# Designing a minibinder for a GNAT family acetyltransferase

The target is a GNAT family N-acetyltransferase from Oxalobacteraceae, and the sequence shown may be a single domain of it. Its site spans a helix rich in charged residues, neighbouring strands bearing arginines, and several loops. The 84-residue binder faces it mainly with a five-stranded sheet.

Target sequence: MLTEIRQATQSDHDAICLLAEEINLQHHAHSPHVFSAPPGIERDADFWRAAIDDGDGILLLATREQRVVGLLRARMMLPAETPFLRSRSVCHIGTVVVTVSMQGQGIGKLLLDESERWARSNAAEEIRLEVFDANGAAIGFYDAVGFGMQSHIMTKALLPL

Starting binder: MSIKEVLESKGFKFNEKNGSILASKNFFGRLLEVVLRKLDDGKTVRLYVQLSFDAIVEEVSIDKLNEALDRIIRQLYDKYSHLV

Folding the sequences together gives this model.
Amino acid sequence: MLTEIRQATQSDHDAICLLAEEINLQHHAHSPHVFSAPPGIERDADFWRAAIDDGDGILLLATREQRVVGLLRARMMLPAETPFLRSRSVCHIGTVVVTVSMQGQGIGKLLLDESERWARSNAAEEIRLEVFDANGAAIGFYDAVGFGMQSHIMTKALLPL
Amino acid sequence: MSIKEVLESKGFKFNEKNGSILASKNFFGRLLEVVLRKLDDGKTVRLYVQLSFDAIVEEVSIDKLNEALDRIIRQLYDKYSHLV
Repeated sequence: MLTEIRQATQSDHDAICLLAEEINLQHHAHSPHVFSAPPGIERDADFWRAAIDDGDGILLLATREQRVVGLLRARMMLPAETPFLRSRSVCHIGTVVVTVSMQGQGIGKLLLDESERWARSNAAEEIRLEVFDANGAAIGFYDAVGFGMQSHIMTKALLPL
Repeated sequence: MSIKEVLESKGFKFNEKNGSILASKNFFGRLLEVVLRKLDDGKTVRLYVQLSFDAIVEEVSIDKLNEALDRIIRQLYDKYSHLV
């Protein structure tokens, strides 16, 4: 079964919203103390509609037999006006999702490889994403394809006195 | 203030397409994104704000958009601004 990578169009909006809701539901199911229950596909519909037509970004779809089975959304970051950290040209990946039934088949790597080509064509010096520490499978995947940790957010729960 | 004046005053770069505005800025090394859609009454906007794993959605009057964005940005600043 052949997987194709292509850019999204507005005709894909419904499929994108459904697939993005899958990852929201997965986050809540696995880490309910971190992620609230998603309120449904309507919450993010305006965002995805705007992302499809974003001239400074790319929204990639993975398809099998014309069915959308994965997506990746990336965008070039503007430089900070008064940077604390040394400035770099960064491509930010905001979302990577592959439908559960198709995971473990290399689709995520196909999406990342295409996003990397896009980022290089836009003169990006690095690609950046965020992943929760609890998501060991994703961390392992990103490490295997060459990502390294840049920083950590540390938390300490305070018990009632 | 108009929608575009509010966004400019807060350092956003933005474009308008198909009745919606997509705005963004670099927020302490993260991508802060705002999607605005004016509702049919011509007075209210649906405001979608995303940073990292947070998405905040509000419907606000255009007259209160400046205050609403300041409030949301302050909440995100308190949550995501840090130095190590």

Every structure and binding effect described here is predicted by computation, not measured. All swaps are in the binder, and each candidate is built from and compared with the best design so far.

## The central strands and the first helix

What does p.Arg37Tyr do in strand 3? The candidate ranks far worse than the starting design. Arg37 lies against target Asp46 and forms a salt bridge with it, while the tyrosine version yields no reliable model of the complex. Losing the positive charge beside this acidic residue is a likely cause.

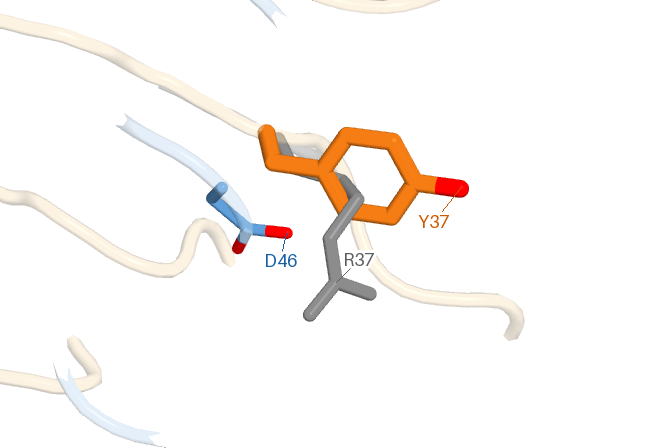
The p.Arg37Tyr swap beside target Asp46, with the old side chain gray, the new one orange and target residues blue. The close-ups each come from a single predicted structure, whose polar contacts are dashed; a bond that most other predictions lack is treated as absent in the text.

How does p.Ile3Met fare in the first helix? Predicted binding is essentially unchanged, and the swap is not kept. Neither hydrophobic side chain makes lasting contact with the target.

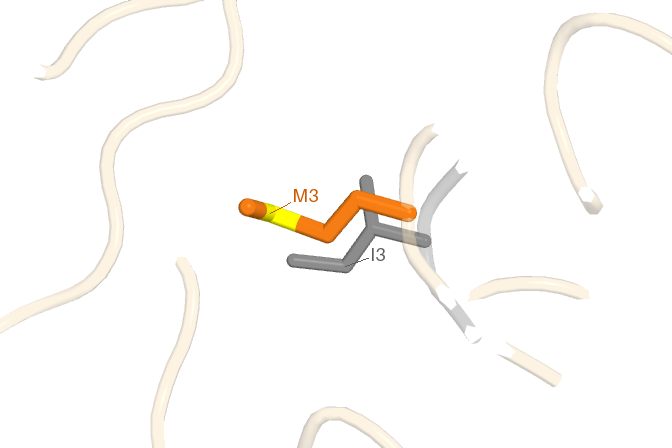
The p.Ile3Met swap, with no target residue near enough to draw.

What comes of combining p.Ser24Asn, p.Asn26Asp and p.Phe53His? This candidate scores below the best design so far. In strand 2, Asn24 keeps the serine's hydrogen bond to target Arg75, but Asp26, lacking an amide donor, loses the bond to the backbone of target Leu78. In the loop, His53 gains contact with target His27 and a bond to the backbone of Glu130, yet gives up phenylalanine's packing on target Glu130 and Val131. Either loss could matter.

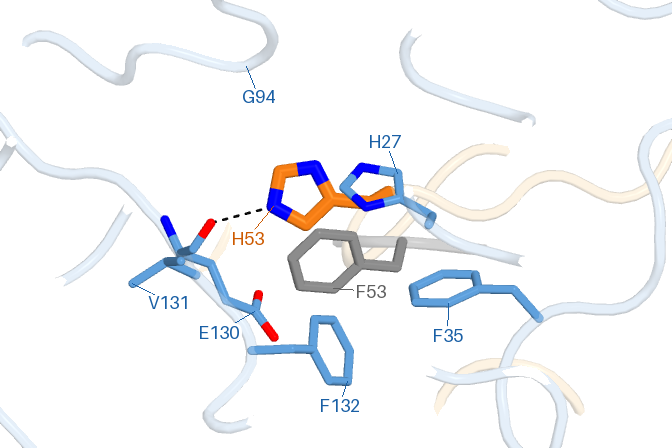
The p.Phe53His swap among target His27, Phe35, Glu130, Val131 and Phe132.

Where does the loop swap p.Gly29Asn leave the design? It ranks about level and is set aside. The backbone hydrogen bond to target Arg128 remains, and the new amide adds bonds to target Arg128 and Gln150. Extra hydrogen bonds need not pay, perhaps because they replace bonds to water.

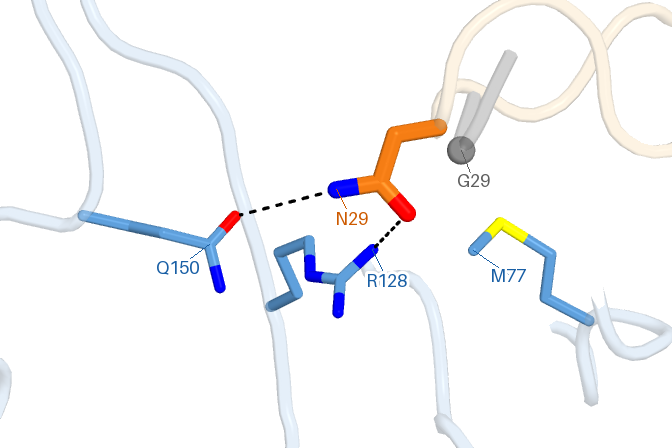
The p.Gly29Asn swap near target Met77, Arg128 and Gln150.

What about p.Lys10His in the first helix? The ranking hardly moves, so the starting design stays. Neither residue engages the target steadily, which probably explains why the lysine's charge is dispensable.

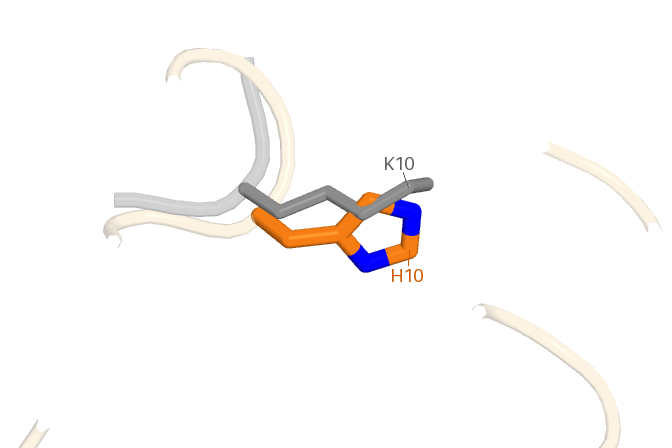
The p.Lys10His swap, with no target residue in drawing range.

How do p.Leu31Ile, p.Glu33Pro, p.Tyr48Phe and p.Ser52Gly perform together? They score far below the best design so far, and the complex cannot be modelled with confidence. Beforehand, Leu31 rests on target Arg75 and His92, Glu33 forms salt bridges with target Arg73 and Arg75, Tyr48 hydrogen-bonds to target Asp44, and Ser52 to target Glu130. The swaps remove the carboxylate and both hydroxyls, and proline may distort strand 3. No single swap can be blamed.

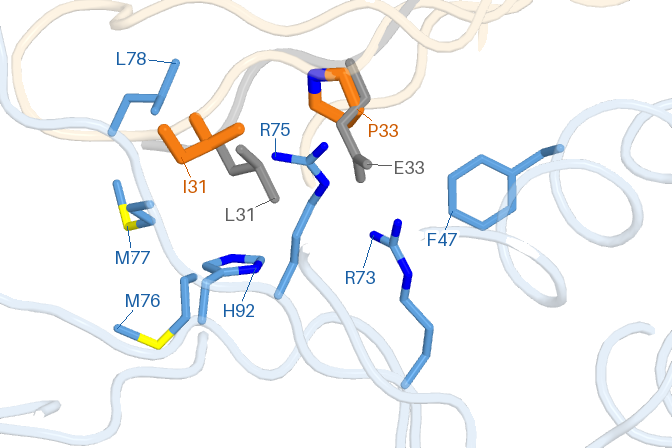
The p.Leu31Ile and p.Glu33Pro swaps, laid onto the earlier pose near target Phe47, Arg73, Arg75, Met77 and His92.

## The loops and flanking strands

What happens with p.Ile3Met, p.Lys10His, p.Gly29Asn and p.Ala55Val at once? The candidate ranks better and becomes the best design so far, carrying all four forward. Met3 and His10 stay clear of the target, while Asn29 bonds to target Arg128 and touches Leu85. In strand 5, alanine only grazes target Arg43 and Asp44, whereas the larger Val55 packs against Arg43. Since the other swaps were each neutral alone, valine is a plausible contributor, though it is not tested by itself.

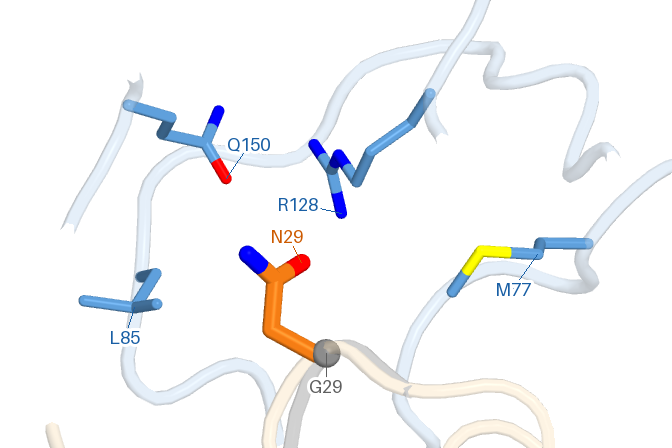
The p.Gly29Asn swap with target Met77, Leu85, Arg128 and Gln150.

What does p.Leu31Ile do on its own? It scores about the same, and leucine stays. Both isomers sit against target Arg75, Met77 and His92, so this strand 3 position seems to accept either shape. That points to the other swaps in the earlier candidate containing Ile31.

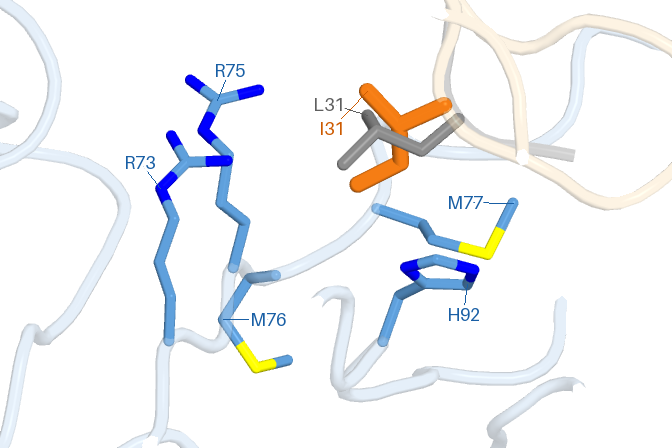
The p.Leu31Ile swap near target Arg73, Arg75, Met77 and His92.

How does the same exchange fare in strand 2, as p.Leu22Ile? Predicted binding is weaker. Both residues contact target Ala50 and Asp54, and neighbouring binder residues even gain contacts, so the contacts do not explain the decline. Isoleucine branches closer to the backbone and may fit less comfortably here.

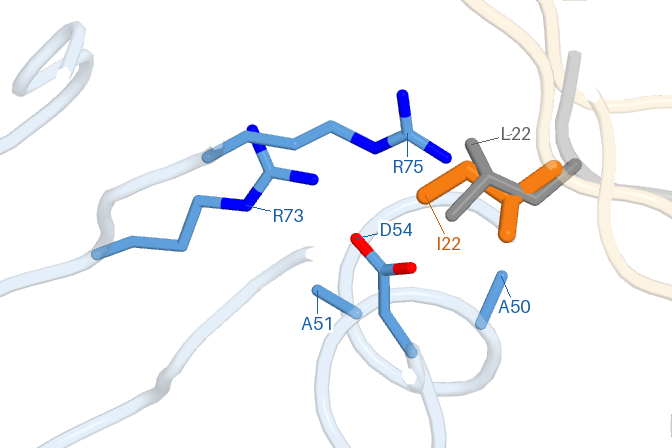
The p.Leu22Ile swap near target Ala50, Ala51, Asp54, Arg73 and Arg75.

What follows from p.Asn15Thr, p.Asn29Gly and p.Val55Ala? The candidate ranks worse. In strand 1, Thr15 loses a faint touch on target Asp56. Gly29 keeps only its backbone bond to target Arg128, Ala55 pulls back from target Arg43, and binder Arg46 loses its bond to that residue's backbone. This fits a useful role for Val55, Asn29 or both, without separating them from the swap at 15.

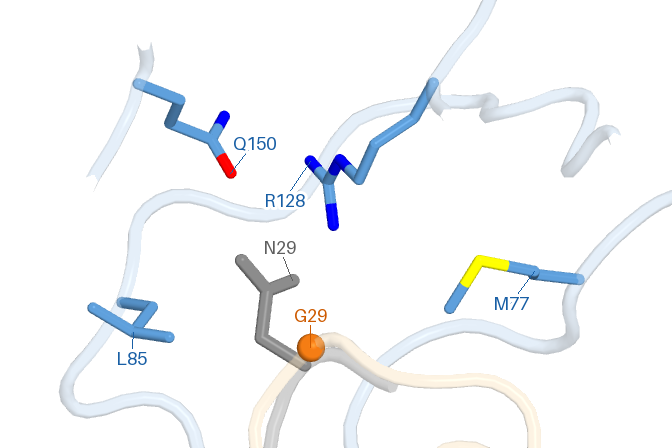
The p.Asn29Gly swap near target Met77, Leu85, Arg128 and Gln150.

Where do p.Asn18Val, p.Leu22Phe, p.Phe53Thr and p.Val55Phe place the design? They put it far below the best design so far. Val18 loses a marginal contact with target Asp53. Phe22 spreads onto target Phe47, Ala51 and Arg75, and Phe55 reaches target Phe47. However, the small Thr53 keeps only target Phe132 from the loop's cluster of partners, and binder Glu33 loses its salt bridge to target Arg75. The added bulk may disturb that pairing, though the causes cannot be separated.

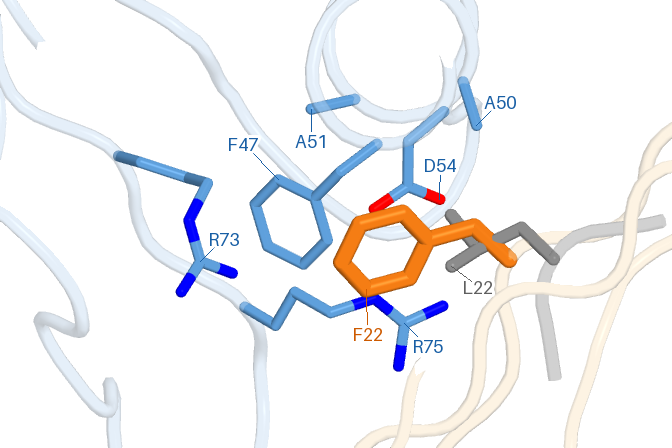
The p.Leu22Phe swap among target Phe47, Ala50, Ala51, Asp54, Arg73 and Arg75.

What is the effect of p.Ser20Ile in strand 2? Predicted binding is stronger, and this candidate becomes the best design so far. Serine makes no steady contact, but isoleucine reaches target Arg49. Arginine has a hydrocarbon stretch below its charged tip, which probably offers a surface for the hydrophobic side chain.

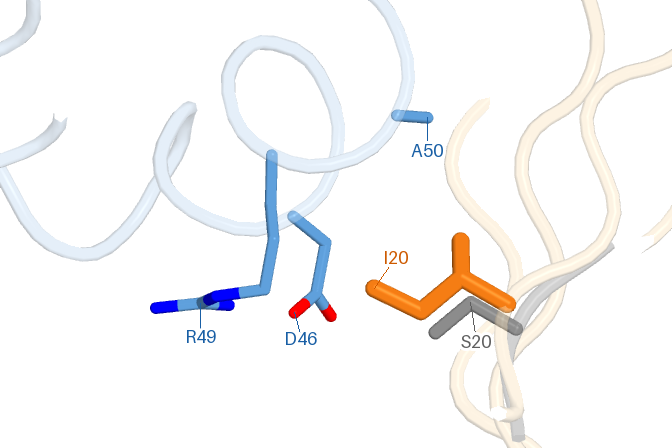
The p.Ser20Ile swap near target Asp46, Arg49 and Ala50.

## The sheet's contact face

How do p.Leu22Ala, p.Asn26Ser and p.Gln50Leu compare? Together they rank far worse. Ala22 scarcely reaches target Ala50 and leaves Asp54. Ser26 keeps the bond to the backbone of target Leu78 but loses packing on Pro79 and Ala80. In strand 4, Leu50 contacts target Phe47 as glutamine does. Binder Glu33 again loses its bridge to target Arg75. The shorter side chains plausibly leave gaps.

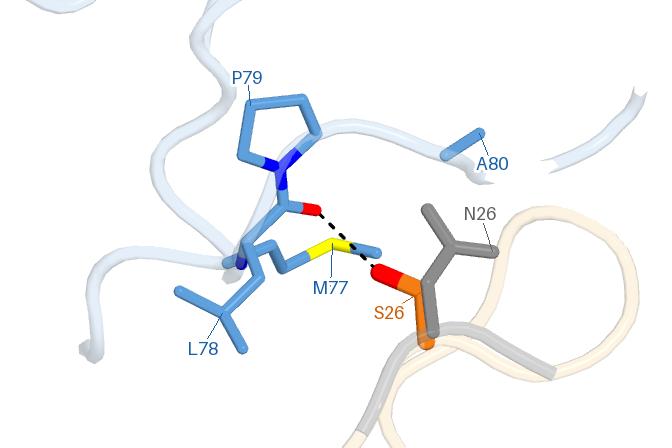
The p.Asn26Ser swap beside target Met77, Leu78, Pro79 and Ala80.

What results from p.Arg30His, p.Leu31Lys, p.Arg46Tyr and p.Phe53Tyr? Predicted binding is far weaker, and no dependable docked arrangement emerges. The swaps remove the arginines that pair with target Glu130 (binder Arg30) and target Asp46 (binder Arg46). They also put a positive lysine where leucine meets target Arg75, and add a hydroxyl to the ring facing target Phe35 and Phe132. Any of these could contribute.

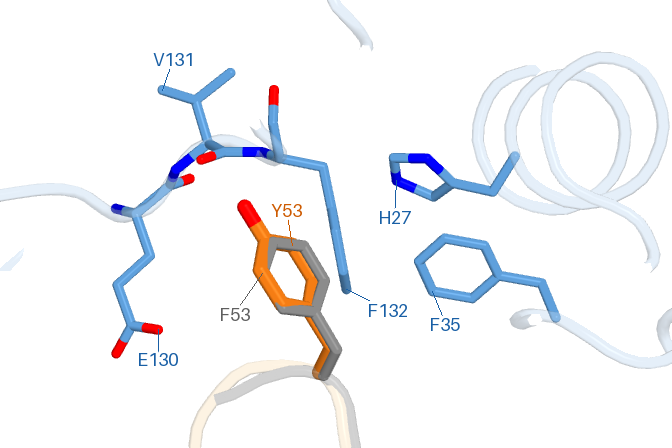
The p.Phe53Tyr swap, laid onto the earlier pose among target His27, Phe35, Glu130, Val131 and Phe132.

What does p.Val35Pro do in strand 3? It scores far below the best design so far. Valine fits against target Asp46, Phe47 and Ala50, while proline retains only Phe47, and binder Leu31 loses touch with target Met77. Proline also lacks the backbone NH used in strand pairing, so it probably unsettles the sheet as well.

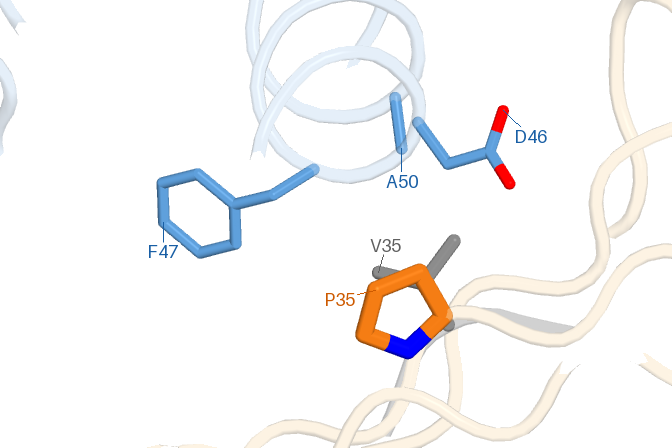
The p.Val35Pro swap facing target Asp46, Phe47 and Ala50.

How does a candidate with p.Ile20Tyr, p.Glu33Arg and p.Gln50Ile rank? It comes out far worse, with its position on the target uncertain. Beforehand, Ile20 rests on target Arg49, Gln50 on target Phe47, and Glu33 pairs with target Arg73 and Arg75. Placing a positive charge opposite those arginines is the likeliest problem, although the other swaps may share the blame.

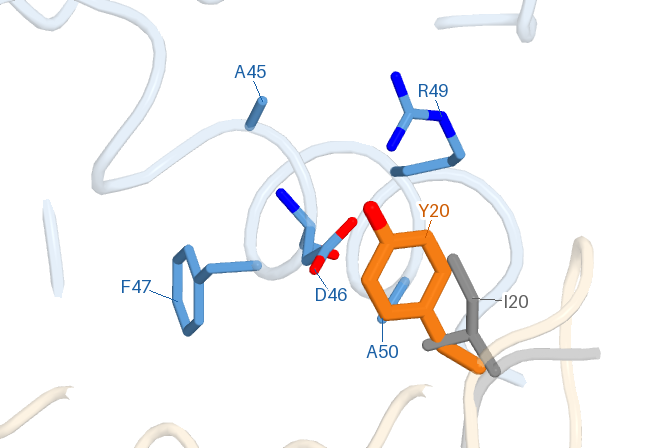
The p.Ile20Tyr swap, laid onto the earlier pose near target Asp46, Phe47, Arg49 and Ala50.

## The second helix and the loop after strand 4

What do p.Asp70Ser, p.Arg74Lys and p.Tyr77His bring to the second helix? The candidate scores above the best design so far and replaces it, with all three swaps kept. None of these positions contacts the target steadily before or after, and binder Gln50 loses its packing on target Phe47. The contacts do not account for the gain, which may be an indirect effect on the binder's fold.

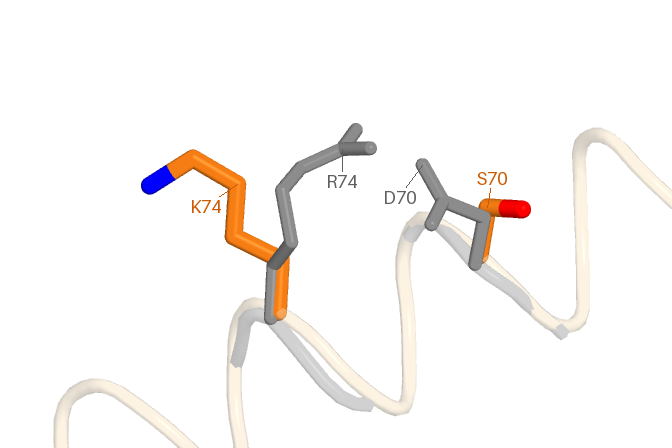
The p.Asp70Ser and p.Arg74Lys swaps, with no target residue close enough to show.

What does p.Phe53Asn do in the loop? The design ranks worse, so phenylalanine stays. Its ring touches target His27, Phe35, Glu130, Val131 and Phe132, whereas asparagine reaches only Phe35 and Phe132. A small polar amide probably fills this largely nonpolar patch poorly.

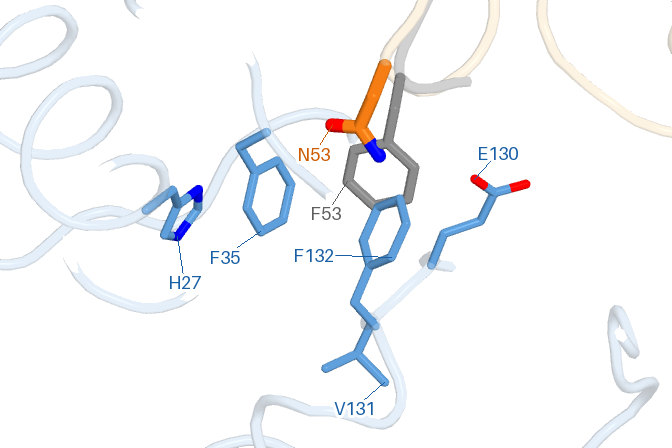
The p.Phe53Asn swap among target His27, Phe35, Glu130, Val131 and Phe132.

## The whole interface

The best design overall carries p.Ile3Met, p.Lys10His, p.Ser20Ile, p.Gly29Asn, p.Ala55Val, p.Asp70Ser, p.Arg74Lys and p.Tyr77His. It ranks far better than the start, and its interface is predicted with confidence.

Final binder: MSMKEVLESHGFKFNEKNGIILASKNFFNRLLEVVLRKLDDGKTVRLYVQLSFDVIVEEVSIDKLNEALSRIIKQLHDKYSHLV

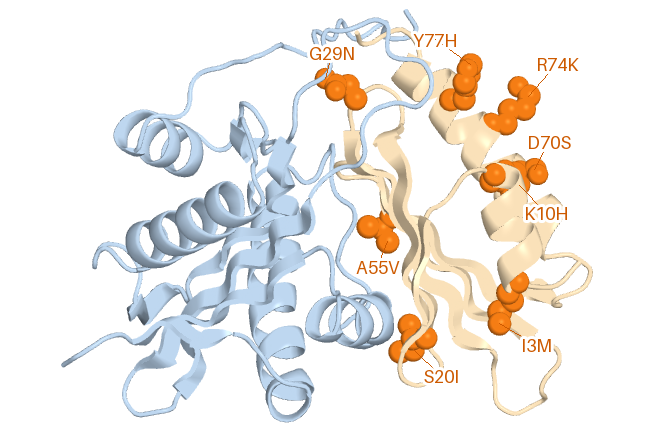
The final complex, with the target pale blue, the binder pale orange and side chains that differ from the start as orange spheres.

The predictions favor a sheet that matches the target's charges. Binder Arg37 and Arg46 pair with target Asp46, binder Glu33 with target Arg73 and Arg75, and binder Arg30 with target Glu130. Of these binder residues, only Arg37 is tested alone. Hydrogen bonds from binder Asn26, Asn29, Tyr48 and Ser52 accompany them, though their individual value is unproven.

The predictions also favor well-fitted hydrophobic side chains: Val35 and Leu22 against the target helix around Ala50, Ile20 on target Arg49, and Phe53 against target Phe35 and Phe132. Valine at 55, on target Arg43, probably helps, and position 31 accepts leucine or isoleucine.

They disfavor proline in strand 3, tyrosine in place of Arg37, isoleucine at 22 and a small polar residue at 53. On evidence from combined swaps, positive charges facing target Arg73 and Arg75 are also best avoided.